The target is a bacterial CopM family metallochaperone.

Target sequence: MKKIFSLLALSLALSANDLMHDELNKSMHKMHKDMDYGIKQKDADLAFVAGMLPHHIGAVEMAQIELKYGKDEELKKLAKQIIKAQEAEIKFMQAYLDKKGFKYPKDEPKKHDPKHDPKHDPKHEHKHEPKHEPKHESKHDPKHKVEE

Starting binder sequence: DAERERARRVLELFEEGLDRIEARADRLGPLFRRLYRAFVRRARRAGSVREVMAAYGELRGAFAIETIDDDDDETRDVDAGLDEVVDRVEAAQ

The two are predicted to dock like this:
């Protein structure tokens, strides 16, 4: 019993920090990649929206990661405000790009296959987490007792 | 197999803390039960402690989003309790 607990303590302490950093790194990698592509458009309006949209999405993702792993009450409150404030702007910018037929390049699963370990792919593993989107269904019921 | 056993031990520690929060929840009881059930379902399939911790992060994130407009004492108490569960699980090891 004690031996199992000793190994568990070490594993637990490292896992929480690793999760937060992995999620941040993946989010930042995708944001930077999309911003780099978007700001190279020759039309100033298109470059603005194509650069600003991934910046907004990255900010929302970072705030969501704070809500998953953060402990500071004031920062969690700020994270909620960031998410709420940027929702309409993201929607507007996405619609604008859709109307212009603009698309970011897709991550190709192969370009990093041999080199990216499934767990340590900081620059293109943004789809690790189902991303905030589908989880809002709230069809998960908290079960008070573990019975199985 | 050892990894899976460690994951089950960690899940049990989380459940002890979550049961205490559930017992105190009032207005938020139905929401909390729904999210707790989803956490257990996800964590029970976990093959590692890391996957249990990821499932718990999803619970915390979902609670924060579902209560994003709430600023009452019960919401703060549940949120703080969720933070404390992590601390207790980490400290128990």
């Amino acid at each position: 019993m004690k031996k199992i607990f000793s190994l568990l303590a070490l594993s637990l302490a490292l896992s929480a920090n690793d999760l937060m950093h992995d999620e941040l790194n993946k989010s930042m990698h995708k944001m930077h990649k999309d911003m780099d592509y978007g700001i190279k458009q020759k039309d100033a309006d298109l470059a603005f929206v194509a650069g600003m949209l991934p910046h907004h999405i990255g900010a929302v993702e970072m705030a969501q990661i704070e809500l998953k792993y953060g402990k500071d009450e004031e920062l969690k409150k700020l994270a909620k405000q960031i998410i709420k404030a940027q929702e309409a702007e993201i929607k507007f910018m996405q619609a604008y790009l859709d109307k212009k037929g603009f698309k970011y390049p897709k991550d190709e699963p192969k370009k990093h296959d041999p080199k990216h370990d499934p767990k340590h792919d900081p620059k293109h593993e943004h789809k690790h987490e189902p991303k905030h989107e589908p989880k809002h269904e709230s069809k998960h019921d908290p079960k008070h007792k573990v019975e199985e | 197999d050892a990894e899976r056993e460690r994951a089950r031990r960690v899940l049990e520690l989380f459940e002890e803390g979550l049961d205490r929060i559930e017992a105190r929840a009032d207005r938020l009881g139905p929401l909390f039960r729904r999210l707790y059930r989803a956490f257990v379902r996800r964590a029970r399939r976990a093959g590692s402690v890391r996957e249990v911790m990821a499932a718990y992060g999803e619970l915390r994130g979902a609670f924060a989003i579902e209560t994003i407009d709430d600023d009452d004492d019960e919401t703060r108490d549940v949120d703080a309790g969720l933070d404390e569960v992590v601390d207790r699980v980490e400290a128990a090891q």

Every structure and every effect on binding described here came from computation, not from experiment.

The first mutant combined E22L in helix 1 of the binder with R41K in helix 2. Neither Glu22 nor Arg41 had a lasting contact with the target. What the pair produced was essentially unaltered predicted binding. Leu22 and Lys41 found no steady partners either, which probably explains the indifference. The starting design remained the template, the best design so far and the one on which the next edits were made.

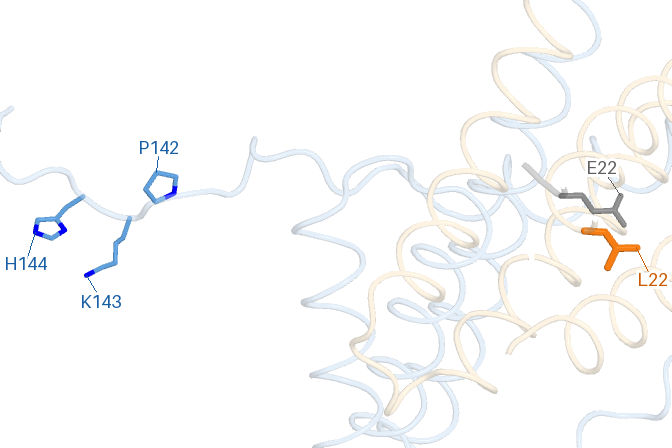
E22L near target Pro142, Lys143 and His144, with the old side chain in gray, the new one in orange and target residues in blue. In every panel, a dashed line is a polar contact in that particular model; the text goes by what most predictions agree on, which may be fewer bonds.

Y36R and R60G came next. The binder's Tyr36, in helix 2, lay outside the interface. Its Arg60, in helix 3, rested against target Lys68 and Tyr69 and hydrogen-bonded to the backbone of Lys68 and Gly70, although it sat near the like charge of Lys76. The change hurt predicted binding and was dropped. Arg36 engaged nothing, Gly60 only grazed target Leu67, and the binder shifted, taking its Val10 and Val49 off target Leu12. Losing the arginine's reach and hydrogen bonds was the likelier cause, though Y36R could have contributed.

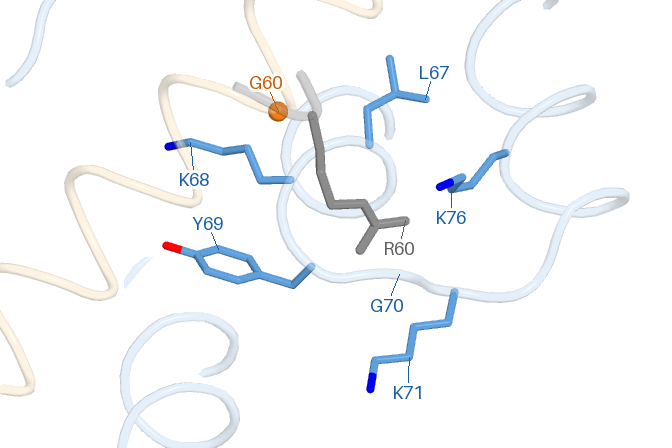
R60G beside target Leu67, Lys68, Tyr69, Gly70, Lys71 and Lys76.

Q93L altered the binder's C-terminal residue, a glutamine lying against target Leu8 and Ala9. Predicted binding improved, and this mutant became the template. Leu93 met the same residues, while the binder settled differently and its Val10 loosened from target Leu12. Leucine probably suited this nonpolar patch because it could be buried without stripping water from a polar amide.

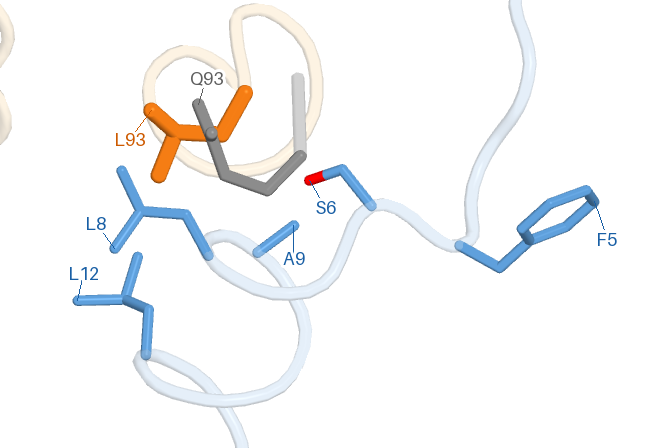
Q93L with target Phe5, Ser6, Leu8, Ala9 and Leu12.

I68V was paired with L93N. The binder's Ile68, in the loop after helix 3, leaned on target Lys80, Ile83 and Lys84, while its Leu93 covered target Leu8 and Ala9. This variant was expected to bind far more weakly than the template and was discarded. It could not be placed reliably on the target, so no new contacts could be read. Trimming one hydrophobic anchor and making another polar may have loosened separate parts of the interface at once.

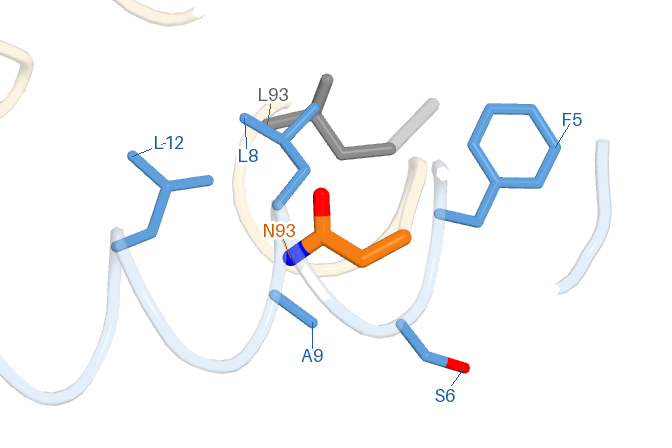
L93N with target Phe5, Ser6, Leu8, Ala9 and Leu12.

E58I replaced a helix 3 glutamate that formed a salt bridge with target Lys68. The predicted outcome was a large loss of affinity, and the edit was not kept. Ile58 hardly reached the lysine, and the binder's Val49 and Met53 lost contact with target Leu12 and Ala16, respectively. Isoleucine cannot pair with a charge, and these losses suggested that the salt bridge had also helped seat the helix.

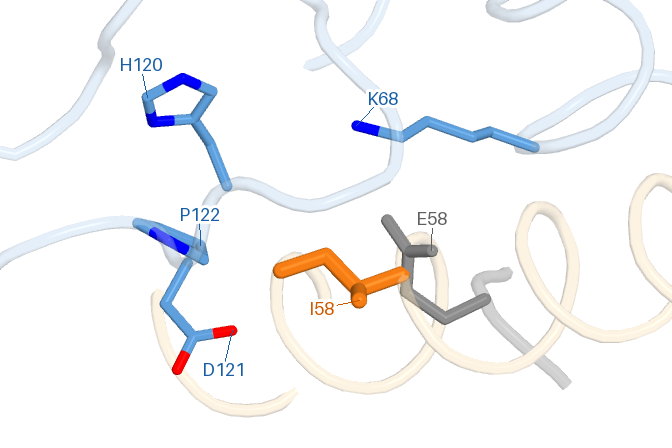
E58I with target Lys68, His120, Asp121 and Pro122.

The next mutant carried R6N and G57A. In the binder, Arg6 of helix 1 lay against target Leu8, and Gly57 of helix 3 only brushed target Lys68 and Tyr69. With both applied, predicted binding was enhanced, and both entered the template. Asn6 still touched Leu8, while Ala57 now nestled against Lys68 and Tyr69. The binder's Arg50 gained a salt bridge to target Asp18, although its Glu58 came near the like charge of target Glu23. Alanine's methyl group plausibly filled a gap and steadied the helix, but its effect could not be separated from that of R6N.

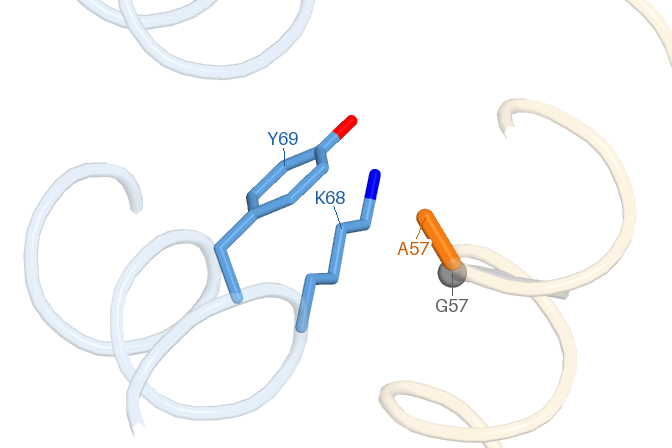
G57A beside target Lys68 and Tyr69.

N6I and D87Q changed the binder's Asn6, which touched target Leu8, and its Asp87, which formed a salt bridge from helix 4 to target Lys71. What they produced was much weaker predicted binding, so the template stood. Ile6 kept the Leu8 contact, but Gln87 had no stable partner, and the binder's Met53 came away from target Leu19. The broken charge pair was the more obvious suspect, though neither edit was tried alone.

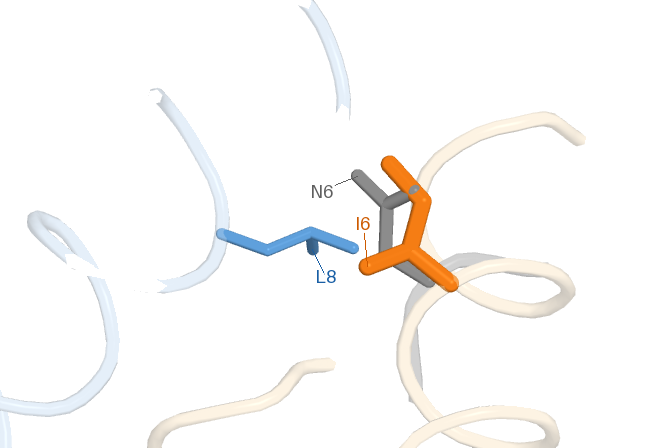
N6I beside target Leu8.

V10T and V49P both concerned target Leu12, which the binder's Val10 skimmed from helix 1 and its Val49 pressed against from helix 3. The change hurt predicted binding and was set aside. Thr10 actually made fuller contact with Leu12, but Pro49 only grazed Leu8 and Leu12. The binder's Phe14 also left target Leu12, and its Met53 left target Ala16 and Leu19. Proline may have distorted the start of helix 3, or threonine's hydroxyl may have been unwelcome in this hydrophobic cluster.

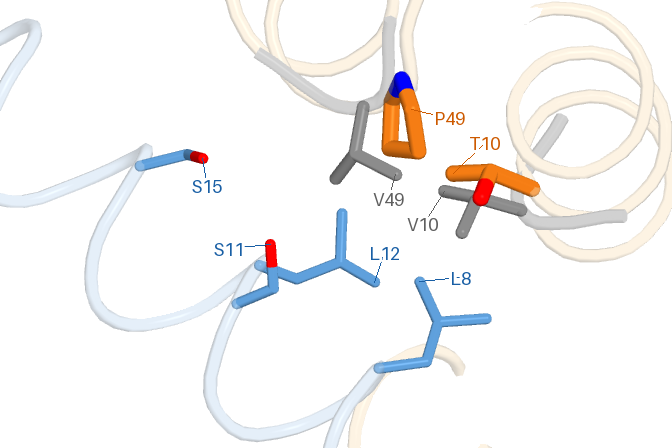
V49P and V10T with target Leu8, Ser11, Leu12 and Ser15.

L93Q restored the original C-terminal residue. In the template, Leu93 covered target Leu8 and Ala9 and shared a backbone hydrogen bond with target Ser6. Predicted binding was reduced, and leucine stayed. Gln93 held on to Ala9 alone, and the binder's Phe14, Arg50 and Met53 lost contacts with target Leu12, Asp18 and Ala16, respectively. The reversal supported the idea that a hydrophobic terminus helped hold the binder along this target helix.

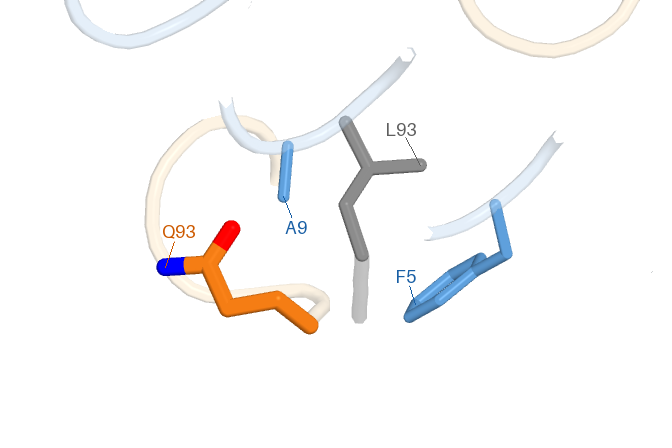
L93Q with target Phe5 and Ala9, the old binder overlaid on the new pose.

R60K was tried with E90I. The binder's Arg60 still lay against target Lys68 and Tyr69, bonding to the backbone of Lys68 and Gly70 near the positive Lys76, and its Glu90, in helix 4, touched target Leu12. This variant was expected to bind more strongly than the template, and replaced it. Lys60 kept the side-on contact with Lys68 and the hydrogen bond to Gly70 without crowding Lys76, while Ile90 covered Leu12 and Ala13. The binder's Val10, Met53 and Asp83 also gained contacts with target Leu12, Ser15 and Lys71, respectively. Reduced repulsion and a better hydrophobic match were both plausible contributors.

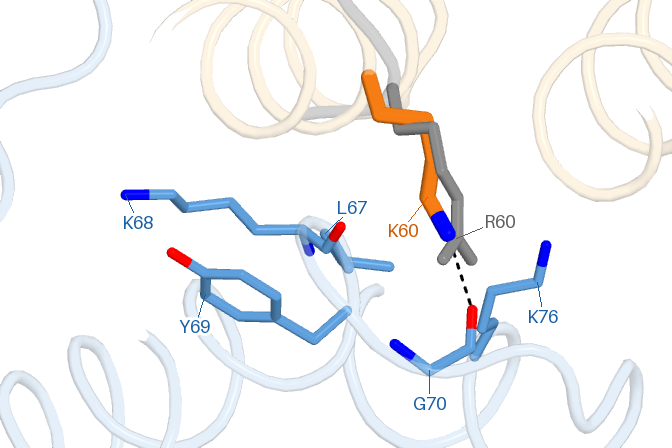
R60K with target Leu67, Lys68, Tyr69, Gly70 and Lys76.

R34E reversed the charge of a helix 2 arginine that had no regular partner on the target. The predicted outcome was no appreciable change in affinity, and the template was retained. The binder moved, but Glu34 also stayed clear of the target, so its charge presumably mattered little.

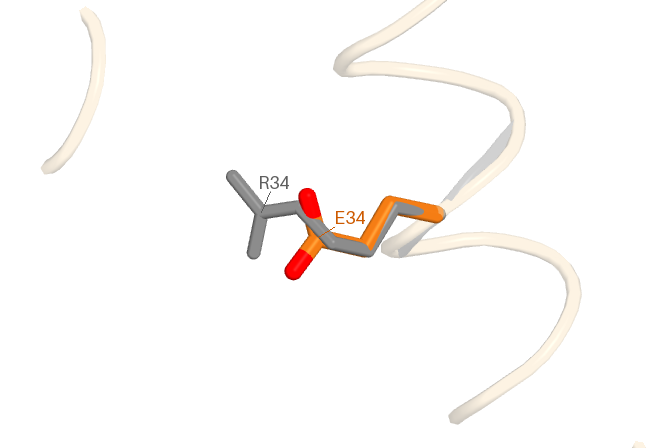
R34E with the old binder overlaid on the new pose and no target residue near enough to draw.

A91L and A92L enlarged two alanines at the end of helix 4, neither steadily touching the target. With these applied, predicted binding was maintained, and they were not carried forward. The leucines formed no lasting contacts either. Even right beside the interface, added hydrophobic bulk apparently did nothing without a surface to meet.

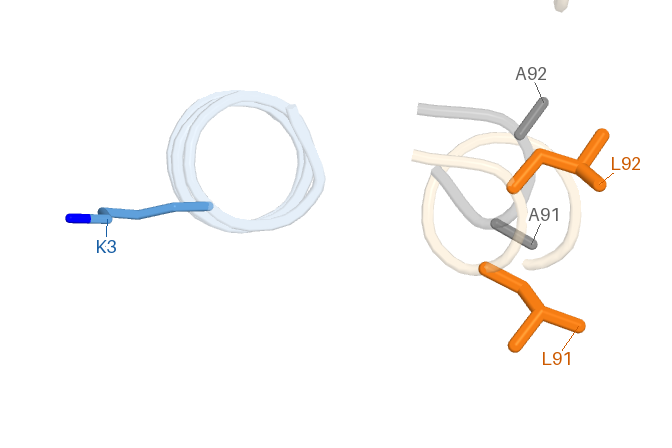
A91L and A92L near target Lys3.

L93D put an acid in place of the binder's terminal leucine, which lay on target Leu8 and Ala9 and hydrogen-bonded through its backbone to target Ser6. What it produced was far weaker predicted binding, and it was rejected. Asp93 made no stable contact, and the binder slid, parting its Val10 from target Leu12 and its Arg50 from target Asp18. A charged side chain probably preferred water to this nonpolar patch even more than glutamine had.

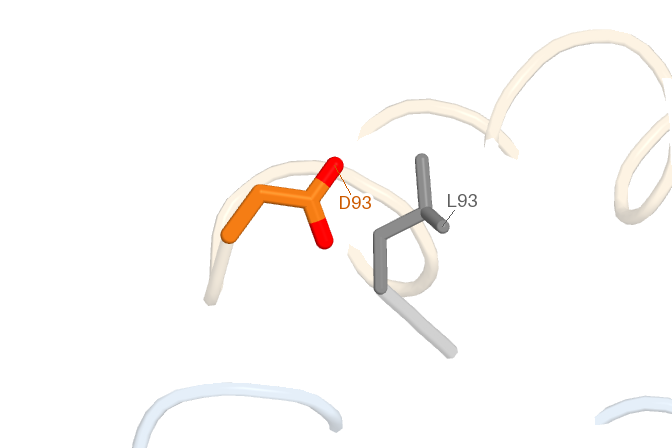
L93D with the old binder overlaid on the new pose and no target residue within drawing range.

K60V and I90Q followed. The binder's Lys60 ran alongside target Lys68 and bonded to the backbone of Gly70, while its Ile90 covered target Leu12 and Ala13. The change hurt predicted binding, and the template was kept. Val60 still touched Lys68 but had no side-chain donor for Gly70, and Gln90 merely skimmed Ala9, Leu12 and Ala13. As the binder repositioned, its Val10 left target Leu12, and its Asp83 moved off target Lys71 and near the negative Glu73. Either the lost hydrogen bond or the poorer hydrophobic cover could have been responsible.

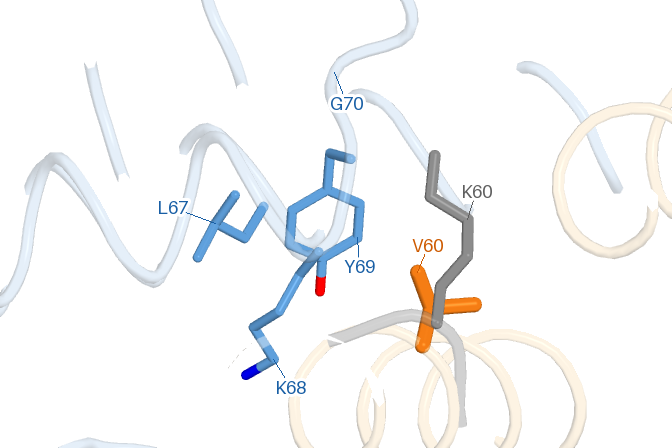
K60V with target Leu67, Lys68, Tyr69 and Gly70.

R9L and D69W changed the binder's Arg9, which brushed target Leu8 from helix 1, and its Asp69, a loop residue salt-bridged to target Lys84. Predicted binding was about unchanged, and neither edit was adopted. Leu9 remained marginal, while Trp69 lay against Lys84. Contact between the ring and the lysine may have compensated for the lost charge pair.

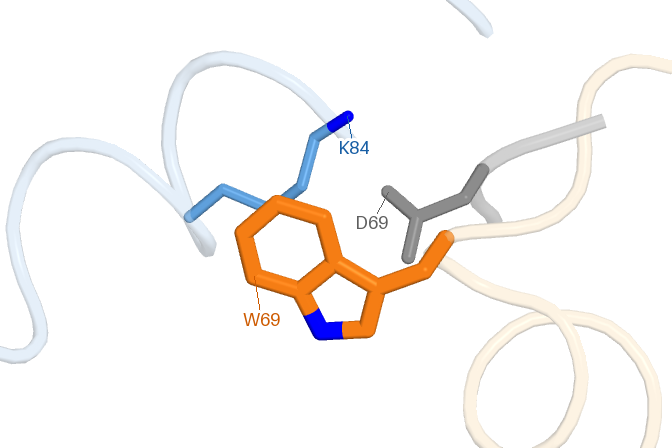
D69W beside target Lys84.

R9M and E66R replaced the same peripheral Arg9, next to target Leu8, and the binder's Glu66, which had no consistent partner from helix 3. This variant was expected to bind on par with the template, which stayed in place. Met9 reached target Phe5, and Arg66 remained unengaged. The new contact was perhaps too near the rim to matter.

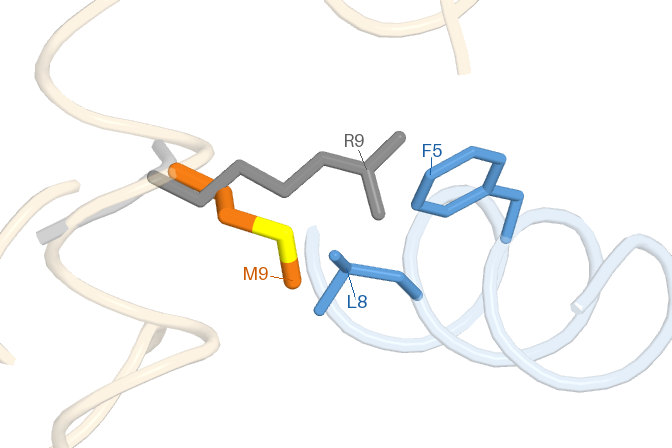
R9M with target Phe5 and Leu8.

A64M lengthened a helix 3 alanine that sat against target Leu67. The predicted outcome was no real change in affinity, and alanine was retained. Met64 kept Leu67 and also reached target Lys76 and Lys80. The contacts did not explain why this wider reach brought no gain.

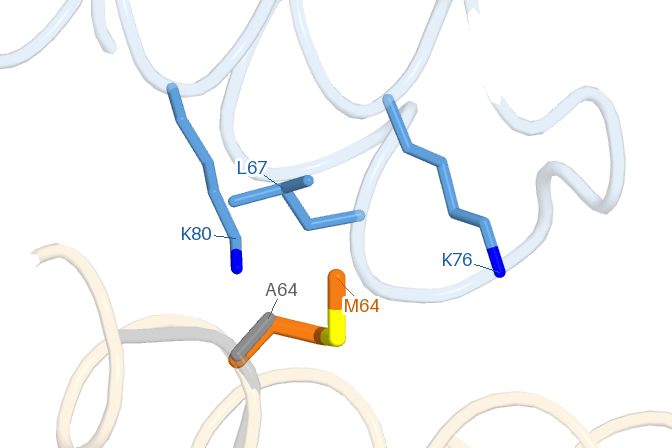
A64M with target Leu67, Lys76 and Lys80.

The best design overall carried R6N, G57A, R60K, E90I and Q93L. It was modelled with a confident interface and predicted to bind far better than the starting design.

Final binder sequence: DAERENARRVLELFEEGLDRIEARADRLGPLFRRLYRAFVRRARRAGSVREVMAAYAELKGAFAIETIDDDDDETRDVDAGLDEVVDRVIAAL

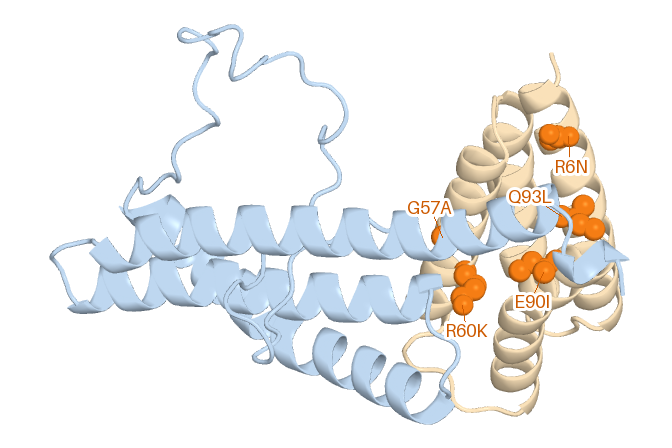
The final complex, with the target in pale blue, the binder in pale orange and the side chains that differ from the start as orange spheres.

The predictions favored, first, hydrophobic cover for the target helix bearing Leu8, Ala9, Leu12, Ala13, Ala16 and Leu19. The binder supplied it through Val10, Phe14, Val49, Met53, Ala54, Ile90 and Leu93. The evidence was clearest at position 93, where leucine beat both glutamine and aspartate on its own. Support for isoleucine at 90 and valine at 10 and 49 came only from paired edits.

They also favored acids facing the target's lysines, above all binder Glu58 for Lys68 and probably Asp87 for Lys71. Binder Asp79 and Asp83 with target Lys76, and binder Arg50 with target Asp18 and Asp22, extended the charge matching but were never edited. Around target Lys68 to Gly70, the preferred designs had a snug alanine at binder position 57 and a long hydrogen-bond donor such as lysine at 60. Binder Ile68 added nonpolar contact around target Ile83, though its value was never isolated.

The changes to avoid, by these predictions, were polar or charged residues at binder position 93 and loss of the acid at 58, and more tentatively loss of the acid at 87, glutamine at 90, proline at 49 and short side chains at 60. Edits away from the interface, or added bulk along its rim, brought no predicted benefit.